# Nanobody design against a bacterial HicB-like antitoxin domain

The target is a bacterial HicB-like antitoxin of toxin-antitoxin system domain-containing protein.

Target sequence: MGDSVIADLVTNHRLKYSRLLVEIFMKAELTAIIERATEGGYWAICPEISGANGQGETIEEAKENLELAIQLIIEDRMADIRRGITEDAIEETILIP

Starting nanobody, numbered sequentially along its chain: EVQLQASGGGLVQAGGSLRLSCAASGSSFIILIMAWYRQSPGKERELVAKSLLTSTEYADSVKGRFTISNDAAKNTVDLQMNSLKPEDTAVYYCNAVVASISGGNYNVNTVWGQGTQVTVSS

Computed backbone of the complex, before any changes:
Amino acid sequence: MGDSVIADLVTNHRLKYSRLLVEIFMKAELTAIIERATEGGYWAICPEISGANGQGETIEEAKENLELAIQLIIEDRMADIRRGITEDAIEETILIP
Amino acid sequence: EVQLQASGGGLVQAGGSLRLSCAASGSSFIILIMAWYRQSPGKERELVAKSLLTSTEYADSVKGRFTISNDAAKNTVDLQMNSLKPEDTAVYYCNAVVASISGGNYNVNTVWGQGTQVTVSS
């Protein structure tokens, strides 16, 4: 995967999808597990969202970067699904109490 | 590993202009945020300008004088600095929040570039 292709995806598509997904997740709470790294700085993971990792020099930076990782994972999963559905598919929103 | 290279600093008289450039290089990364910070002697590093896809943020002290712009195809972000004042004298640093995706893992981290000196003489 080339650097320019990756940058085009982020700058032209992901932030628009990220705003929609952020609106949905503003009503949900997710868990951040933050640990100090041996070499300094912090790592953050989210048990509910496998594969998301944030890293930073402060706890807040690691948590913020984890939030971005979660947005990317959700965006990529939605993009994969939309490539495979038909024109007459129905998209609806549900809320998990 | 992503590396950032800042350039374009120098000496300029008050009222003049400079354009800084920050280039990101490395393999298999996505840039999420690019920003410029500055640090004057004896002061803490402060945000100057931040660029997301469709939004920008500026420090109050530079609004109307500085403009951040990006080129996603080249992985660069530029800071156009107009109407420079002696108070703008600082080392300017570019900063990026980047994602690397491998084997189902999405790793987001912050990267800093080396500084470039901007000196505004009266």

All structures and outcomes here come from computer prediction rather than measurement, and real binding may differ.

## CDR2 and the CDR3 strand

Trial 1 makes the mutation L53I in the nanobody's CDR2, where leucine rests against target T11 and L15. Does it matter where this side chain branches?

Prediction: The ranking is essentially unchanged, and the starting design stays. I53 has no consistent contact with the target, so the leucine's packing probably contributes little.

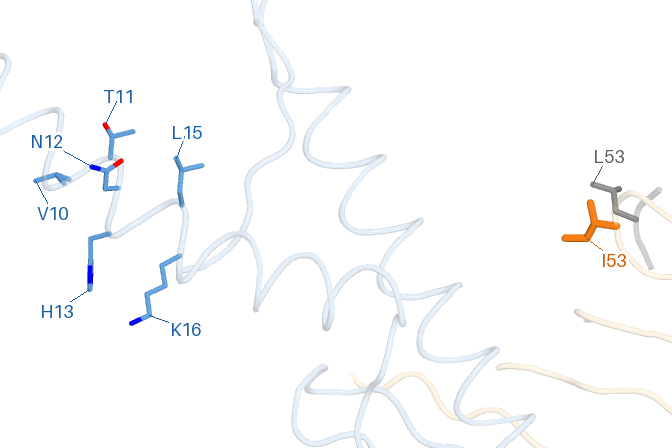
L53I is shown near target T11 and L15, with the old side chain gray, the new one orange and target residues blue. Dashes in these pictures mark polar contacts in a single prediction; only those that persist from model to model count as bonds in the text.

Trial 2 combines G104I and V108A in CDR3. G104 grazes target G51. V108 pairs its backbone with target strand residues N53 and Q55, and packs against N65, L68 and A69 on a target helix. What comes of enlarging one residue and shrinking the other?

Prediction: The variant ranks lower and is set aside. The pose shifts, and I104 only brushes target S50 and G51. A108 keeps the backbone pairing but loses target L68 and A69. That lost packing is a plausible cause, although the glycine change may contribute.

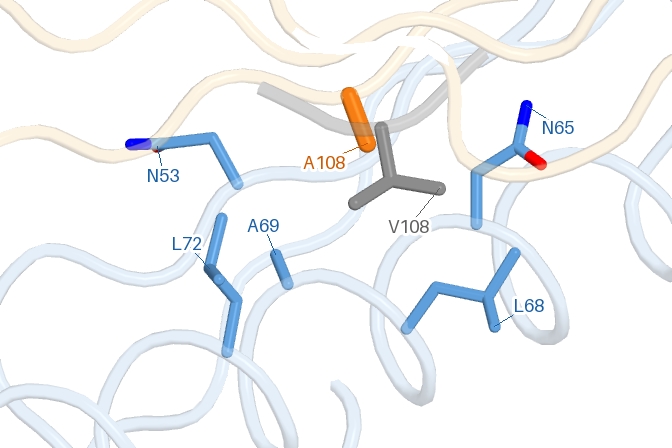
V108A is shown with target N53, N65, L68 and A69.

Trial 3 brings A99V and N109Y to CDR3. A99 only just reaches target L72, and N109 lies against target Q55. How do larger side chains fare here?

Prediction: This is a predicted gain, and both mutations enter the best design so far. V99 now packs against target L72, while Y109 keeps the contact with Q55. Burying more of the hydrophobic leucine may help, but the trial cannot divide the credit.

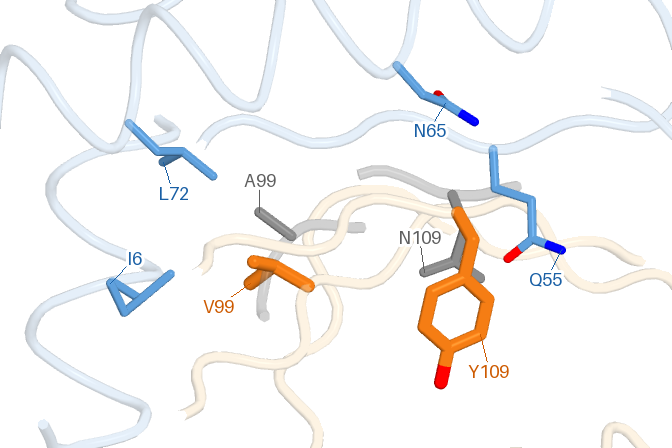
A99V and N109Y are shown with target L72 and Q55.

Trial 4 introduces T54D in CDR2 and V108D in CDR3. T54 skims target T11, while V108 sits against the target helix at N65, L68 and A69. What does negative charge do at these sites?

Prediction: The design ranks far lower and is dropped. No reliable pose emerges. Burying a carboxylate beside leucine and alanine would be costly, which makes V108D the likelier culprit, though it is not tested alone.

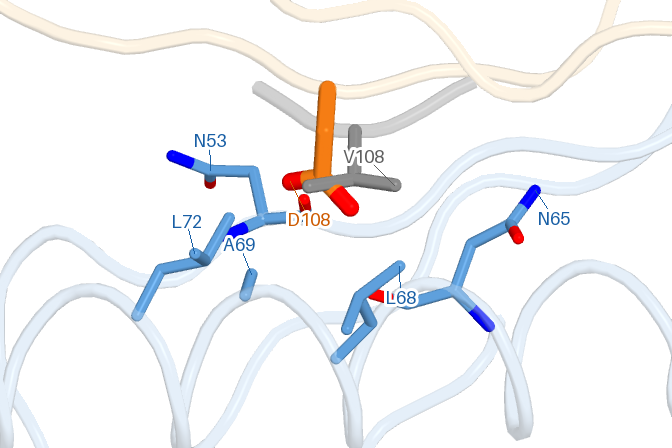
V108D, laid onto the earlier design's pose, is shown with target N65, L68 and A69.

## CDR1, the target helix and its surroundings

Trial 5 pairs L32I in CDR1 with S55G in CDR2. L32 lies against target L68 and L72, whereas the nanobody's S55 has no regular partner. Can isoleucine stand in for leucine?

Prediction: There is no clear change, so neither mutation is kept. I32 retains target L72 but not L68, and G55 stays out of contact. A similarly sized aliphatic residue seems adequate at 32.

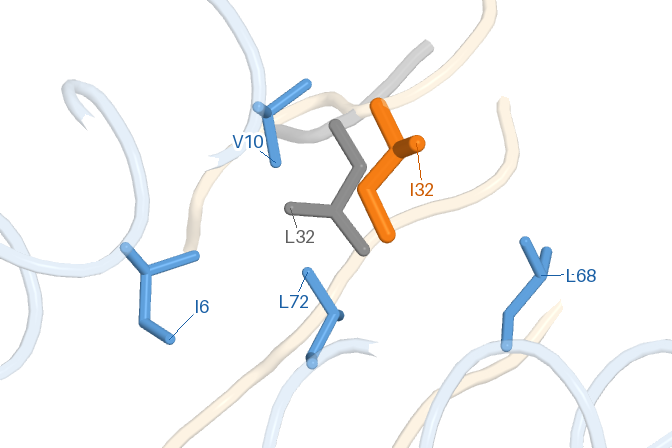
L32I is shown with target L68 and L72.

Trial 6 makes L32Y and Y106N. L32 covers target L68 and L72. In CDR3, Y106 pairs its backbone with target G51 and N53, packs along L72, I73 and D76, and hydrogen-bonds to D76. What happens when one site gains a ring and the other loses one?

Prediction: A large predicted loss follows, and the pair is discarded. The model cannot place the nanobody with confidence. Asparagine probably covers the helix poorly, and tyrosine may crowd position 32; either could be responsible.

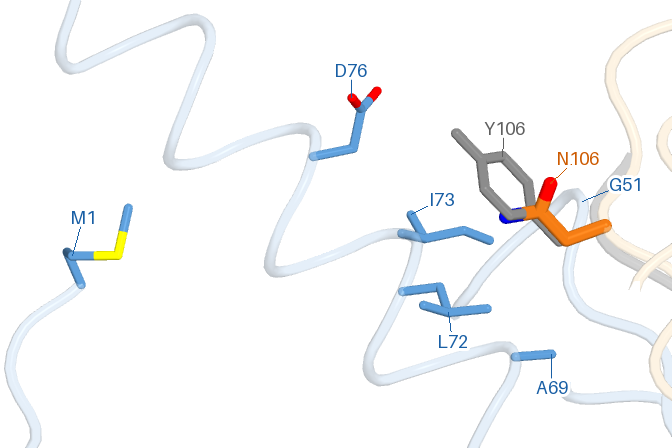
Y106N is shown with target G51, L72, I73 and D76.

Trial 7 tests T110I in CDR3. The threonine packs against target E61 and hydrogen-bonds to target N65. How does a purely hydrocarbon side chain compare?

Prediction: It gives a poorer predicted binder and is not kept. I110 still touches target E61, but the bond to N65 disappears and the pose moves. The backbone at 110 now bonds to target Q55, nanobody W112 bonds to target E57, and nanobody I30 leaves target I6. The new bonds apparently fail to compensate, suggesting that the hydroxyl suits this polar end of the helix.

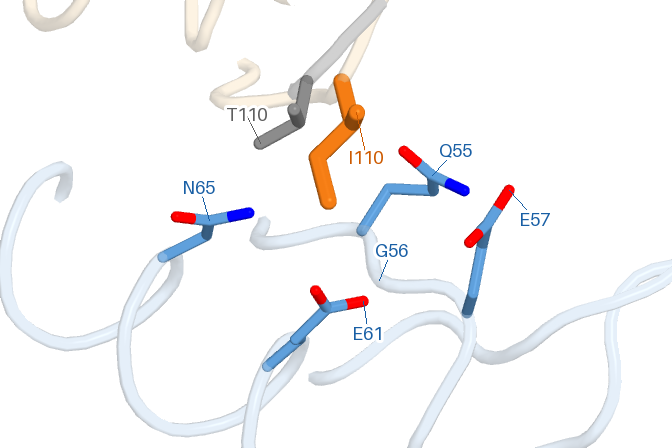
T110I is shown with target Q55, E61 and N65.

Trial 8 returns to CDR2 with L53V. In the best design so far, L53 makes only glancing contact with target V10 and T11. Does shortening it matter?

Prediction: The two designs rank about level, and leucine stays. V53 has no lasting target contact. As with isoleucine, the result suggests that this position carries little of the interface.

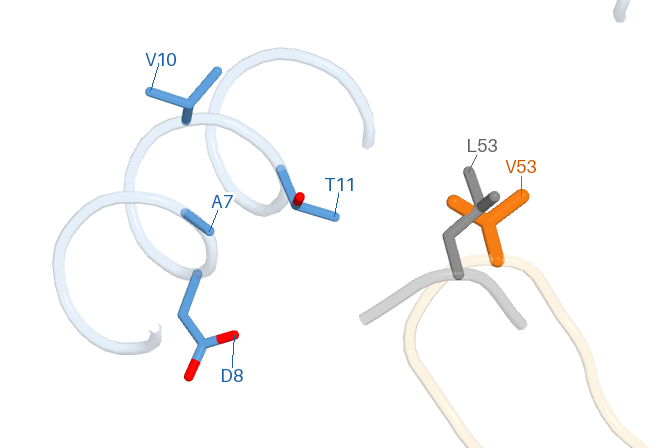
L53V is shown near target V10 and T11.

Trial 9 combines L32D with V97H in CDR3. L32 packs against target L68 and L72, and V97 lightly touches target N65 and L68. How do more polar residues fare along this helix?

Prediction: The result is a much poorer predicted binder, and it is left behind. In a shifted pose, D32 lies against target L15, while H97 packs against target E64 and L68 and hydrogen-bonds to N65. Aspartate is probably a poor partner for the leucines, although histidine could also displace the nanobody.

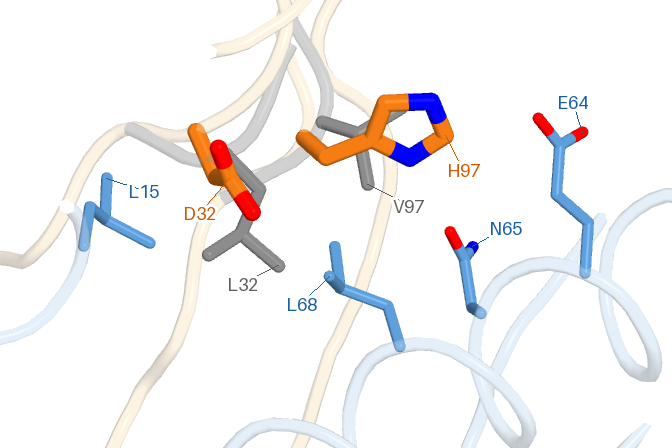
L32D and V97H are shown with target L15, E64, N65 and L68, with the old binder laid onto the new pose.

Trial 10 makes I30R in CDR1, where isoleucine now rests on D3 and I6 near the target's N terminus. What does a long, positively charged side chain do here?

Prediction: The design ranks higher, and R30 joins V99 and Y109 in the best design so far. Arginine trades the old contacts for a salt bridge with target D76, and nanobody T110 gains a hydrogen bond to target E61. Reaching a complementary charge likely explains the gain.

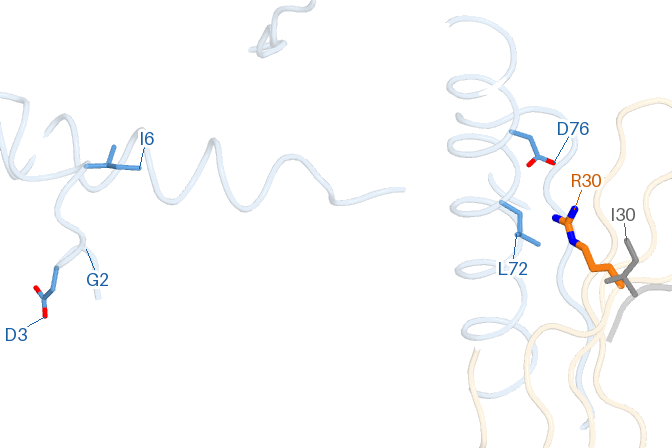
I30R is shown with target D3, I6 and D76.

## The outer loops and the strand pairing

Trial 11 tries E57T in the nanobody's CDR2. This glutamate has no consistent target contact. Does removing its charge have an effect?

Prediction: The ranking hardly moves, and the mutation is not adopted. T57 also finds no regular partner, so the position is probably too remote to matter.

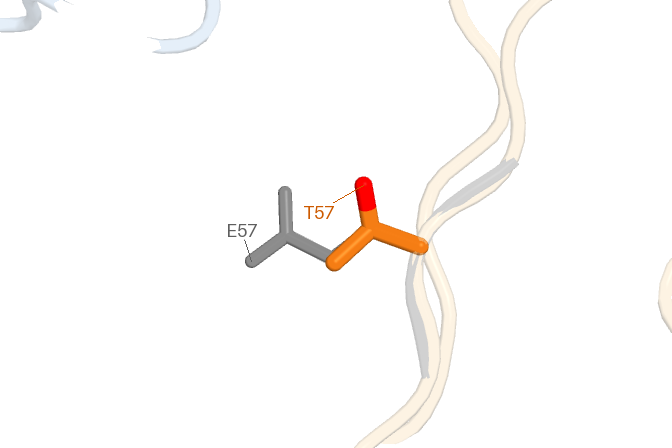
E57T is shown with the old binder laid onto the new pose and no target residue close enough to draw.

Trial 12 makes V108S alone. The valine fits against target N65, L68 and A69 while its backbone pairs with the target strand. Can a small polar residue do that job?

Prediction: Serine brings a predicted loss, so valine remains. S108 preserves the strand pairing, still touches target N65 and A69, and adds a hydrogen bond to the N65 backbone, but it loses L68. Nearby, nanobody V97 picks up target L68, and R30 takes over target L72 from L32. Hydrophobic filling at 108 appears to be worth more than the added bond.

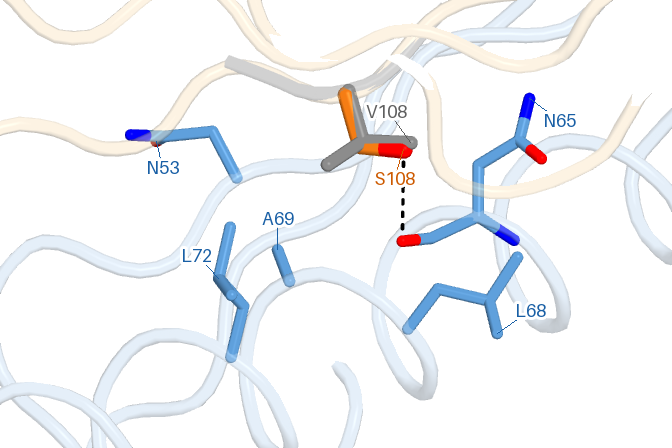
V108S is shown with target N53, N65, L68 and A69.

Trial 13 makes S102T in CDR3, at a serine with no steady hold on the target. What does an extra methyl group do?

Prediction: It makes no appreciable difference and is not carried forward. T102 likewise stays clear of the target, so the methyl presumably has nothing to pack against.

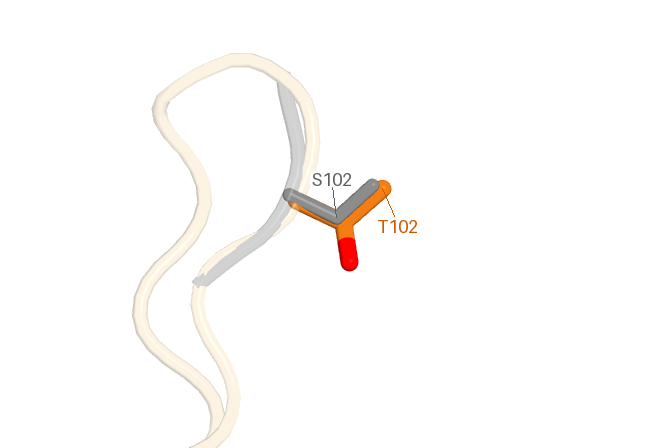
S102T is shown with no target residue close enough to draw.

Trial 14 makes Y109T, replacing the CDR3 tyrosine that lies against target Q55. How much does the ring matter?

Prediction: The variant ranks about the same, and tyrosine is retained. T109 packs against target W43 and Q55, while nanobody T110 loses its bond to target E61. The ring seems dispensable, which hints, without proving it, that A99V mattered more in trial 3.

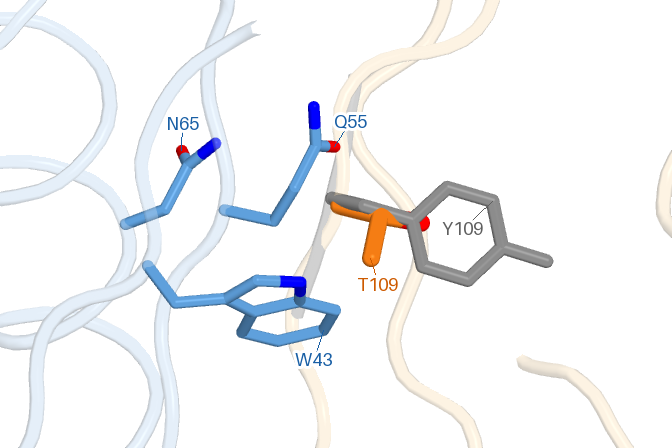
Y109T is shown with target W43 and Q55.

## The helix face from N65 to D76

Trial 15 joins N105R and Y106A in CDR3. N105 brushes target G51 and N53. Y106 pairs with the target backbone there, lies along L72, I73 and D76, and bonds to D76. What follows when bulk moves from one position to its neighbour?

Prediction: The ranking falls sharply, and both mutations are dropped. The pose shifts, with R105 against target G51. A106 keeps the backbone pairing and target I73 but loses L72 and D76, and nanobody T110 loses its bond to target E61. The missing tyrosine side chain is the likely cause, though arginine's part is not isolated.

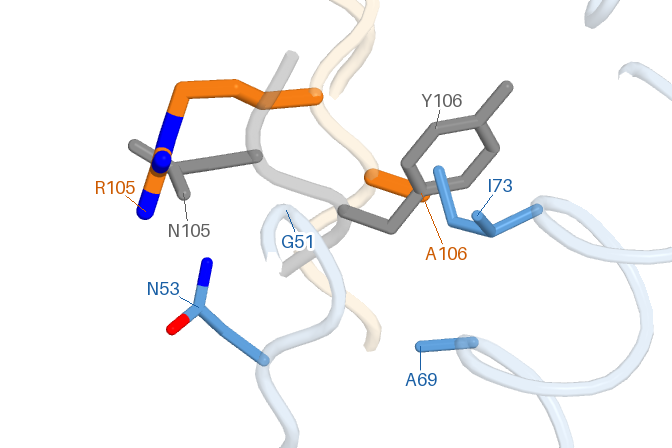
N105R and Y106A are shown with target G51, N53 and I73, with the old binder laid onto the new pose.

Trial 16 makes L32F in CDR1 and I101Y in CDR3. L32 meets target L68 and L72, and I101 just reaches target D76. How do aromatic rings fit here?

Prediction: This pair yields a far poorer predicted binder and is not kept. The nanobody moves, F32 holds only target L68, and Y101 merely grazes target L72. Crowding at 32 would agree with trial 6, but both trials include another mutation.

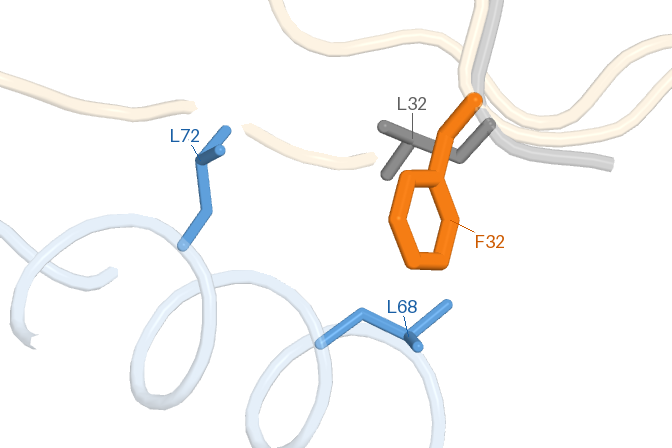
L32F is shown with target L68 and L72.

Trial 17 combines V108Q and T110A. V108 packs against target N65, L68 and A69, and T110 hydrogen-bonds to target E61 and N65. What if a polar group is added at 108 and removed at 110?

Prediction: The predicted loss is large, and the variant is set aside. No dependable pose is found. Glutamine is probably too long and polar for the valine's site, and alanine cannot make threonine's side-chain bonds, so both may contribute.

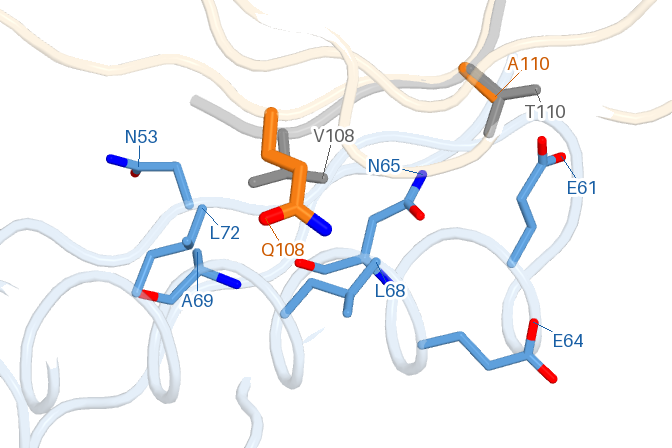
V108Q and T110A, laid onto the earlier design's pose, are shown with target E61, N65, L68 and A69.

Trial 18 tests V108I, adding a carbon to the side chain that faces target N65, L68 and A69. How does a slightly larger hydrophobic residue fare?

Prediction: Isoleucine ranks lower, and valine stays. I108 has the same backbone pairing and packing partners, so the contacts do not explain the loss. The space may simply fit valine more closely.

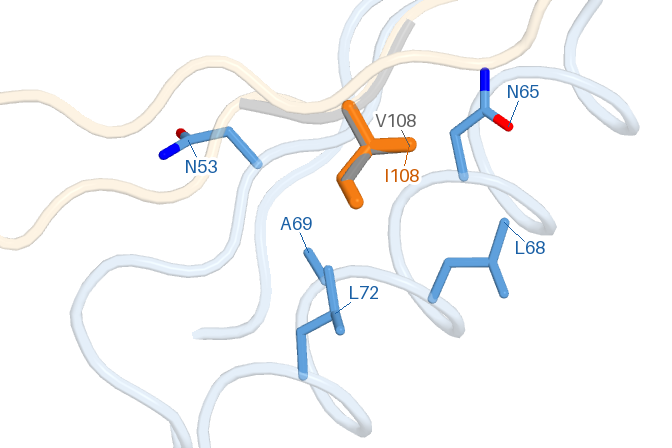
V108I is shown with target N53, N65, L68 and A69.

Trial 19 makes Y106V and V108T. Both old residues pair with the target backbone; Y106 also engages target L72, I73 and D76, while V108 meets N65, L68 and A69. Can valine and threonine, both well suited to strands, fill these roles?

Prediction: The design ranks much lower and is not adopted. The backbone pairing survives, but V106 touches target A69 and I73 without reaching L72 or D76, and T108 loses A69. Nanobody T110 also loses its bond to target E61. Strand pairing alone seems insufficient, though the mutations' separate costs are unknown.

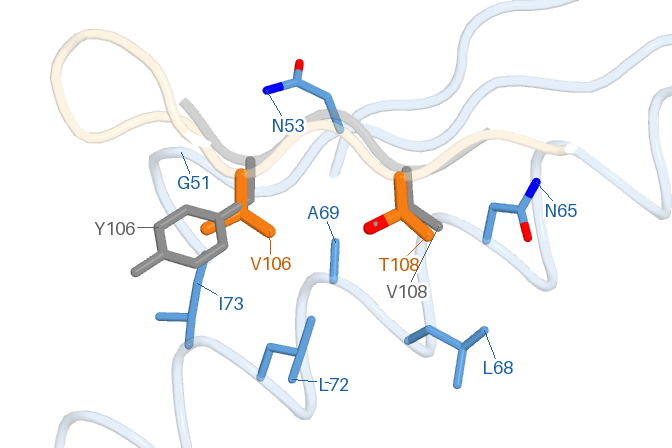
Y106V and V108T are shown with target N53, L68, A69, L72 and I73, with the old binder laid onto the new pose.

## The whole interface

The best design overall comes from trial 10 and carries I30R, A99V and N109Y. It is a better predicted binder than the starting nanobody, with moderate confidence in the modelled interface.

Final sequence: EVQLQASGGGLVQAGGSLRLSCAASGSSFRILIMAWYRQSPGKERELVAKSLLTSTEYADSVKGRFTISNDAAKNTVDLQMNSLKPEDTAVYYCNAVVVSISGGNYNVYTVWGQGTQVTVSS

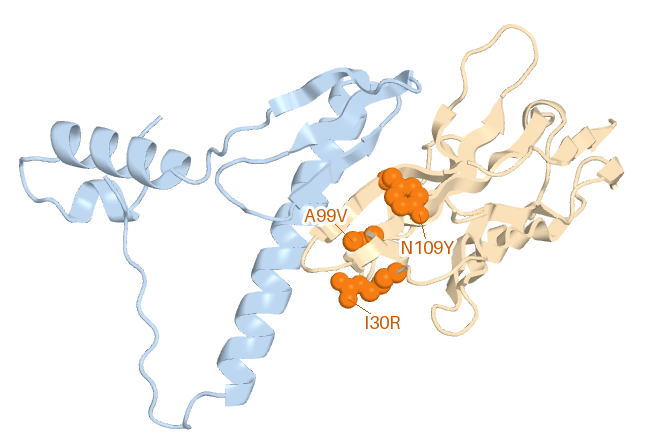
The final complex is shown with the target pale blue, the binder pale orange and the side chains that differ from the start as orange spheres.

The predictions favor a CDR3 whose backbone pairs with target G51, N53 and Q55, with nanobody N107 also bonding to N53, while its side chains cover the adjacent helix. At 108 they favor valine, since smaller, larger, polar and charged replacements all rank lower, alone or in pairs. At 106 they favor tyrosine, which spans target L72 and I73 and bonds to D76, although every replacement comes with another mutation.

Around this core, the modelled interface prefers moderately sized aliphatic residues at 32 and 99 against the target's leucines, threonine at 110 beside target E61 and N65, and arginine at 30 to pair with target D76. Positions 53, 57, 102 and 109 tolerate the substitutions tried.

The predictions argue against trimming 106, resizing or adding polarity to 108, and removing the hydroxyl at 110. Less certainly, they also disfavor a ring or a negative charge at 32.